Scientist: What is the starting design, and how does it sit?

Colleague: It is a nanobody modelled against a THUMP-like domain-containing protein from Actinomycetes. All structures and outcomes here are computed, with each change judged from a model's assessment of the interface, not from measurement.

Scientist: So we have these sequences, each numbered sequentially, without an antibody scheme.

Target: MAQREARLPWARRFVVTEAMPFNVKRLRAALRDRGVGRLTVKKRGVSIEPDQLRRQLRLKGDASATCVLTRAGSTQVALLVSGP

Starting nanobody: EVQLLESGGGLVQPGGSLRLSCAASGRTSGMLSLGWFRQAPGKGREFVATIAIGSGNTYYGDSVKGRFTISRDNSKNTAYLQMNSLRAEDTAVYYCAALVLEILDDGGLKVTFYWGQGTQVTVSS

Backbone model:
Amino acid sequence: MAQREARLPWARRFVVTEAMPFNVKRLRAALRDRGVGRLTVKKRGVSIEPDQLRRQLRLKGDASATCVLTRAGSTQVALLVSGP
Amino acid sequence: EVQLLESGGGLVQPGGSLRLSCAASGRTSGMLSLGWFRQAPGKGREFVATIAIGSGNTYYGDSVKGRFTISRDNSKNTAYLQMNSLRAEDTAVYYCAALVLEILDDGGLKVTFYWGQGTQVTVSS
């Protein structure tokens, strides 16, 4: 009987709804259009400071969202995700 | 691997218009966005426009906002960039860019840009 391999594909747990090169003004507009006032920031491979970013975003709204900041080659990218 | 086939471009007068297209093929199931960057001589690559595959929402660089429109053919992995009111500073090589989410062998995630060959756009009197 074959042992089931452990797989943790992000797509089964998270849906990436938006993807853009990182830019504070652009990210702010996208989050405000979605009514987001509470943002969880996760990062991998970037030096962006989450607390400073949240202050710069000055978000307003009742919704929550998660943003993943990462690097694709030399380009920093921002992903908005919806979780389980 | 994702392959990008670009077309369009050329020489146009200031105030003119051009339309670029980019068709993505190959392993496109993880594609998050499709769009364009550009590179003028002696400069780094500059973000132009992108369309998010999941939402259909569009995002633009400040220098092209209001003049360029990105769209996507719903039945194909093809994006279009309509460039209106072109200016001399829009002269550049335009690269189609696909952002793809990849699952690594260890279960980790990474995002990668795949790039087209580039299309020259020249805005000159």

Colleague: Yes. The nanobody's CDR2 residues S55, N57 and Y59 hydrogen-bond to target E18, on a strand. CDR1's L32 rests against target V16 and L79, and framework F47 against P21 and R26. In CDR3, L99, V111 and F113 cover the target's A72, T75 and V77, while I103 and L109 meet its W10. Each variant is compared with the incumbent, the best design so far.

Scientist: What does Y59Q+L101R do?

Colleague: Predicted affinity falls sharply, and no reliable pose emerges. Besides bonding to E18, Y59 lies against target M20, R26 and A30, a surface glutamine probably covers poorly. CDR3's L101 has no stable contact, but its change could also matter.

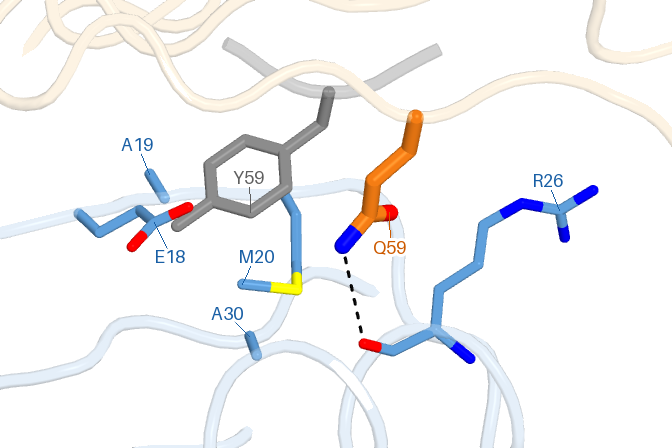
Y59Q near target E18, M20, R26 and A30, with the old side chain gray, the new orange and target residues blue. Throughout, dashed lines are the polar contacts of just the one model drawn; the text goes by what most predictions agree on, which may be fewer bonds.

Scientist: And V111Y?

Colleague: It is expected to be a much weaker binder, with no dependable pose. V111 sits against target A72, where a bulky tyrosine may not fit.

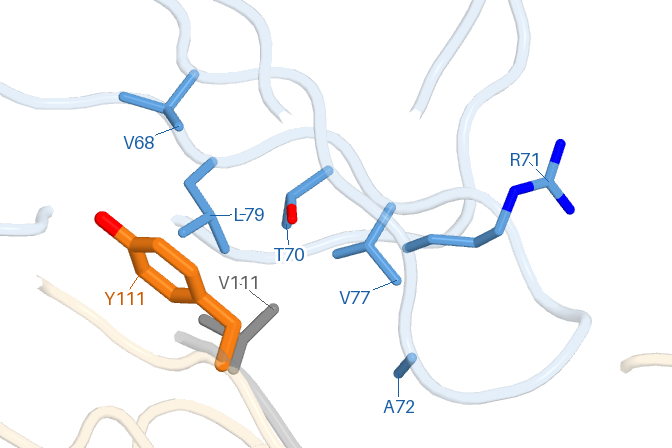
V111Y near target T70, R71, A72 and V77.

Scientist: What about S33W, in CDR1?

Colleague: That is expected to reduce affinity greatly. S33 only grazes target A19, and with tryptophan the model cannot place the binder confidently, perhaps for lack of room.

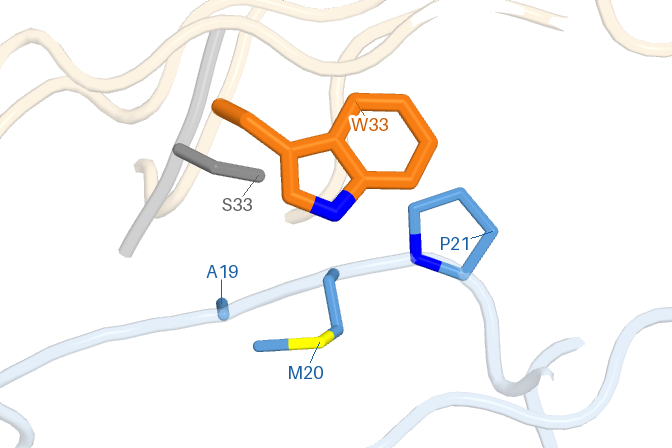
S33W near target A19, M20 and P21.

Scientist: How does G107D in CDR3 fare?

Colleague: Predicted affinity increases, making this the incumbent. Glycine just brushes target L8, whereas aspartate makes a backbone hydrogen bond with target R44, whose positive charge may also suit it. Framework F37 gains contact with target T75, although the L32–L79 and Y59–A30 contacts and S55's bond to the T17 backbone disappear.

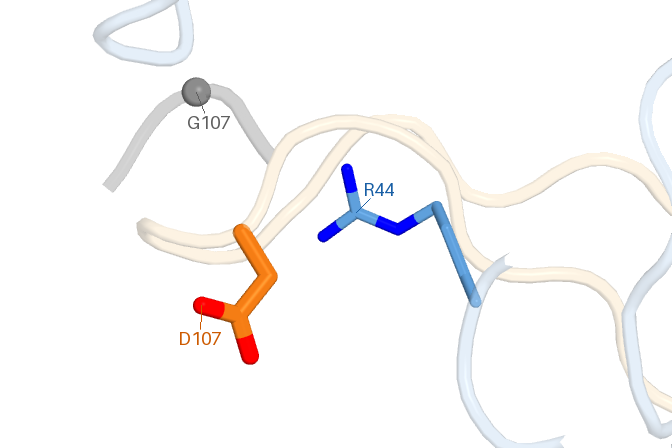
G107D and target R44, with the old binder laid onto the new pose.

Scientist: What happens with R27L, in CDR1?

Colleague: A much weaker binder is expected. Neither side chain holds a lasting target contact, so the contacts do not explain it.

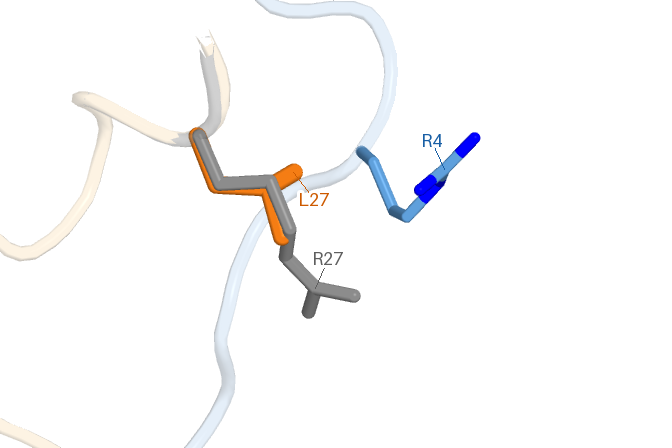
R27L and target R4, with the old binder laid onto the new pose.

Scientist: And L101S+L109V?

Colleague: The pair is expected to reduce affinity. In the incumbent, L109 lies against target F14, and the shorter valine loses that hydrophobic contact. This is a plausible cause, though position 101, uninvolved in steady contacts either way, changes too.

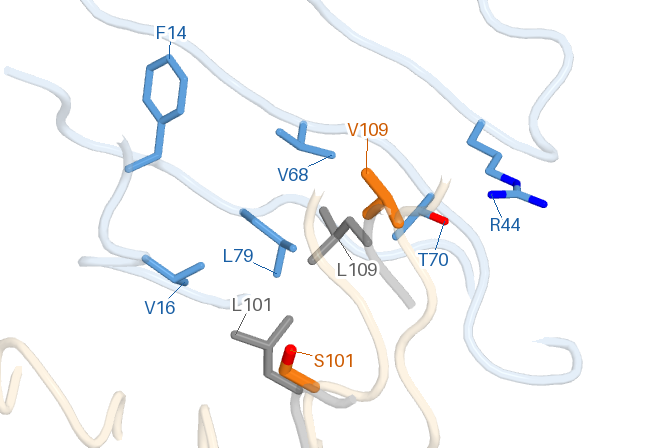
L109V and L101S, shown with target F14, V68 and L79.

Scientist: What about R27F+L109Q?

Colleague: Predicted affinity decreases. Polar Q109 meets target L8 instead of F14, again suggesting that F14 favors leucine. Position 27 stays out of steady contact, but replacing its arginine was costly alone, so either change could be responsible.

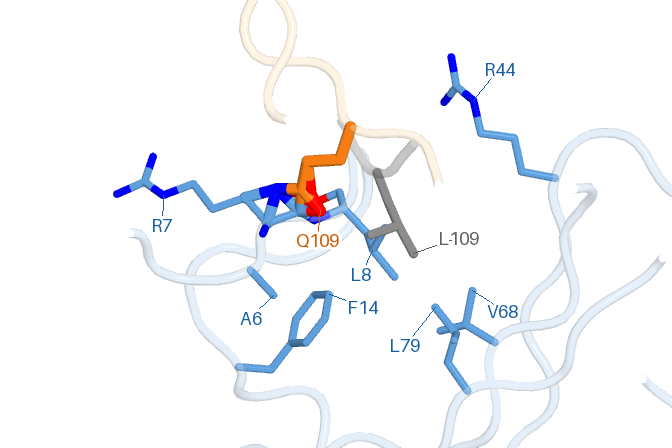
L109Q near target L8, F14 and R44.

Scientist: How about L32E+L104E?

Colleague: This is expected to weaken binding greatly, and the pose becomes uncertain. L32 now rests on target V16 and A19, nonpolar neighbors that would poorly accommodate a charge. CDR3's L104 has no regular target partner, but its effect cannot be separated.

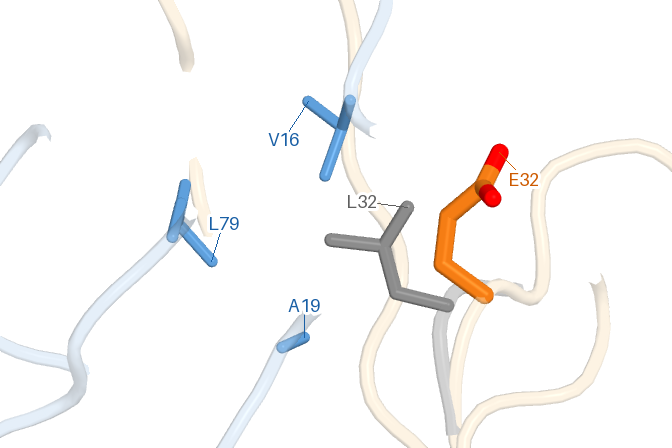
L32E near target V16, A19 and L79, with the variant laid onto the earlier pose.

Scientist: And T112Y+F113L, in CDR3?

Colleague: Predicted affinity drops steeply, with no trustworthy pose. F113 spans target A72, T75 and V77, while T112 only skims A72. Losing the broad ring, adding bulk beside it, or both could be at fault.

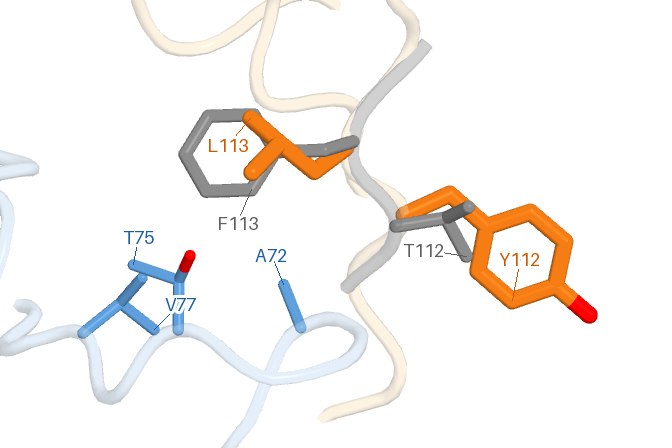
F113L and T112Y near target A72, T75 and V77.

Scientist: What does A52N+D105Y do?

Colleague: It is expected to enhance affinity and becomes the incumbent, keeping G107D. In CDR2, A52 hardly reaches target E18 and A19. Asparagine packs against E18 and hydrogen-bonds to the A19 backbone, a natural job for a small amide beside a strand. CDR3 position 105 has no steady contact before or after, though it may contribute.

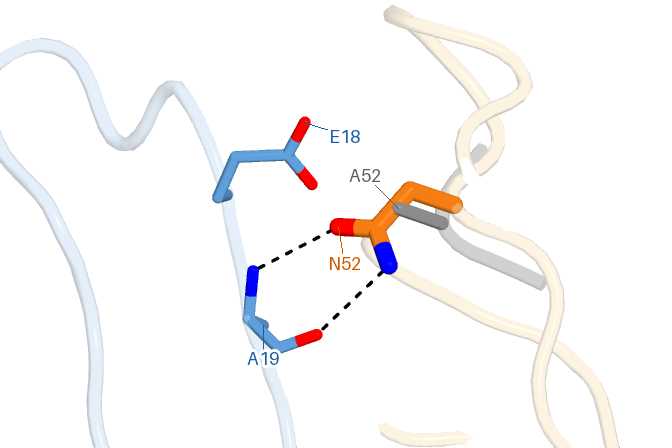
A52N near target E18 and A19.

Scientist: What about S29T+N52H?

Colleague: The variant is expected to be a far weaker binder. Yet H52 keeps asparagine's contacts and adds packing and a backbone hydrogen bond at target T17, while CDR1's T29 newly grazes target R4. The contacts do not explain the loss, and more contacts need not mean a better design.

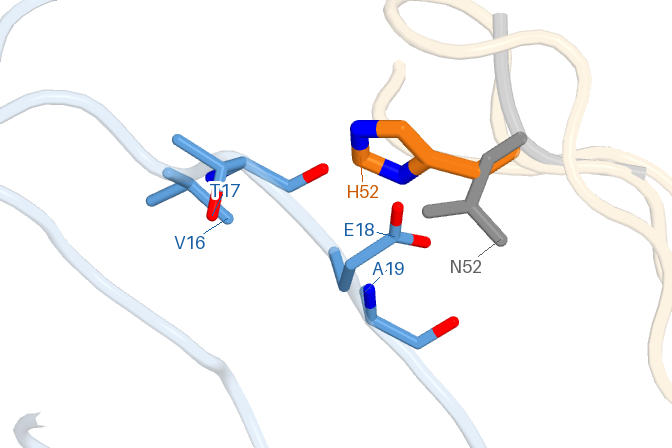
N52H near target T17, E18 and A19.

Scientist: And L32F+N52H?

Colleague: Predicted affinity decreases greatly, and the model finds no convincing pose. Both changes put rings against the target strand running from V16 to A19, which may crowd it.

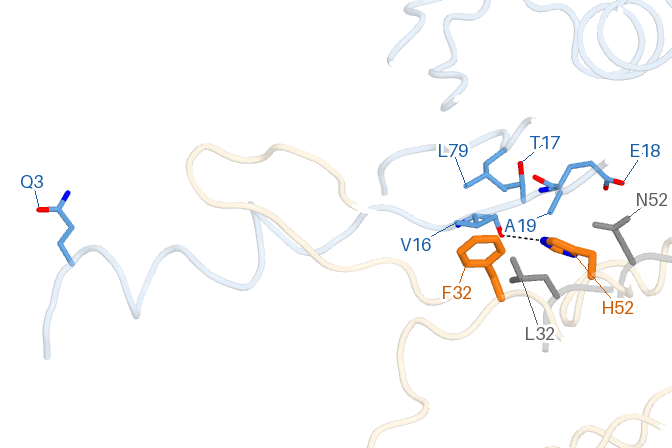
N52H and L32F near target V16, T17, E18 and A19.

Scientist: How does L32F+T112L compare?

Colleague: It is expected to reduce affinity substantially. F32 keeps target V16 and A19 and adds L79, but the pose shifts, binder L101 comes onto V16, and position 112 loses its light contact with A72. The ring may displace the binder, though neither change is isolated.

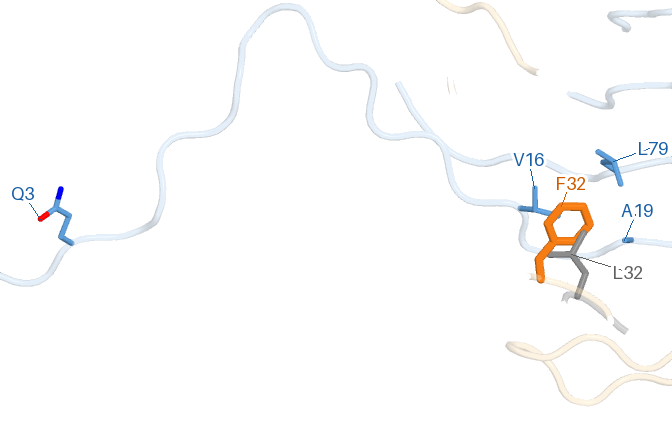
L32F near target V16, A19 and L79.

Scientist: What about N52R alone?

Colleague: Much weaker binding is predicted, without a settled pose. Arginine might seem a partner for acidic target E18, but it is probably too long for the niche where asparagine reaches the A19 backbone.

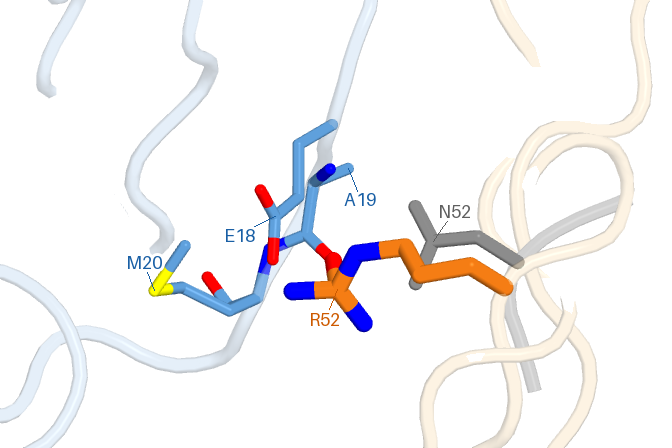
N52R near target E18, A19 and M20.

Scientist: And Y59V+V111I?

Colleague: Predicted affinity falls a long way, and no clear pose remains. Valine cannot supply Y59's hydrogen bond to target E18 and is unlikely to cover M20 and R26 as well. V111 lightly borders target T70, R71, A72, V77 and L79, so isoleucine might also crowd that pocket.

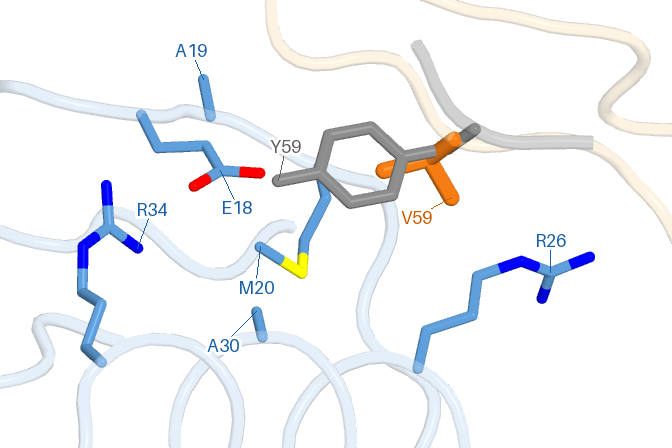
Y59V near target E18, M20, R26 and A30.

Scientist: What does I103S+D106E do, in CDR3?

Colleague: It is expected to be a stronger binder and replaces the incumbent. The pose shifts, and the longer E106 reaches target L8, where aspartate had no stable contact. Position 103 lacks one by this stage, with either residue. Extra reach may help, but the credit belongs to the pair.

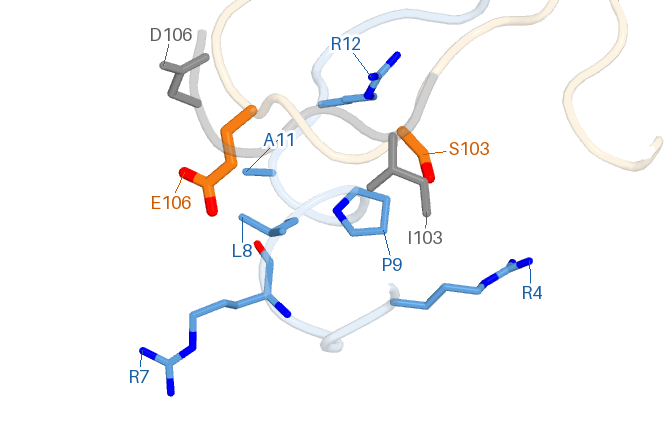
D106E and I103S, shown with target R7, L8 and R12.

Scientist: Which design is best overall?

Colleague: That one, carrying A52N+I103S+D105Y+D106E+G107D. Its modelled interface is confident, and its predicted affinity is far above the starting design's.

Final nanobody: EVQLLESGGGLVQPGGSLRLSCAASGRTSGMLSLGWFRQAPGKGREFVATINIGSGNTYYGDSVKGRFTISRDNSKNTAYLQMNSLRAEDTAVYYCAALVLESLYEDGLKVTFYWGQGTQVTVSS

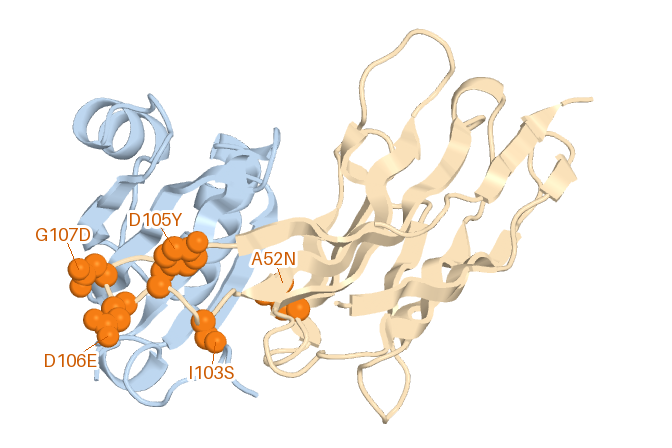
The final complex, with the target pale blue, the binder pale orange and side chains differing from the start as orange spheres.

Scientist: So what does this target want from a binder?

Colleague: The predictions favor hydrogen-bonding side chains around target E18: the binder's S55, N57 and aromatic Y59, with a compact N52 reaching the A19 backbone. They also favor hydrophobic coverage, with binder L32 on V16 and A19, L109 on F14, V68 and L79, and F113 on A72, T75 and V77. From the framework, F47 covers target P21 and R26, F37 meets T75, and R45 hydrogen-bonds to S74.

CDR3's tip accepts acidic residues at 106 and 107, although D107's bond to target R44 is not evident in the final model. The predictions argue against large side chains at binder positions 33, 52 and 111, and against replacing R27, despite its lack of steady contact. Less certainly, since these changes come in pairs, they disfavor charge or a ring at 32 and giving up Y59, L109 or F113.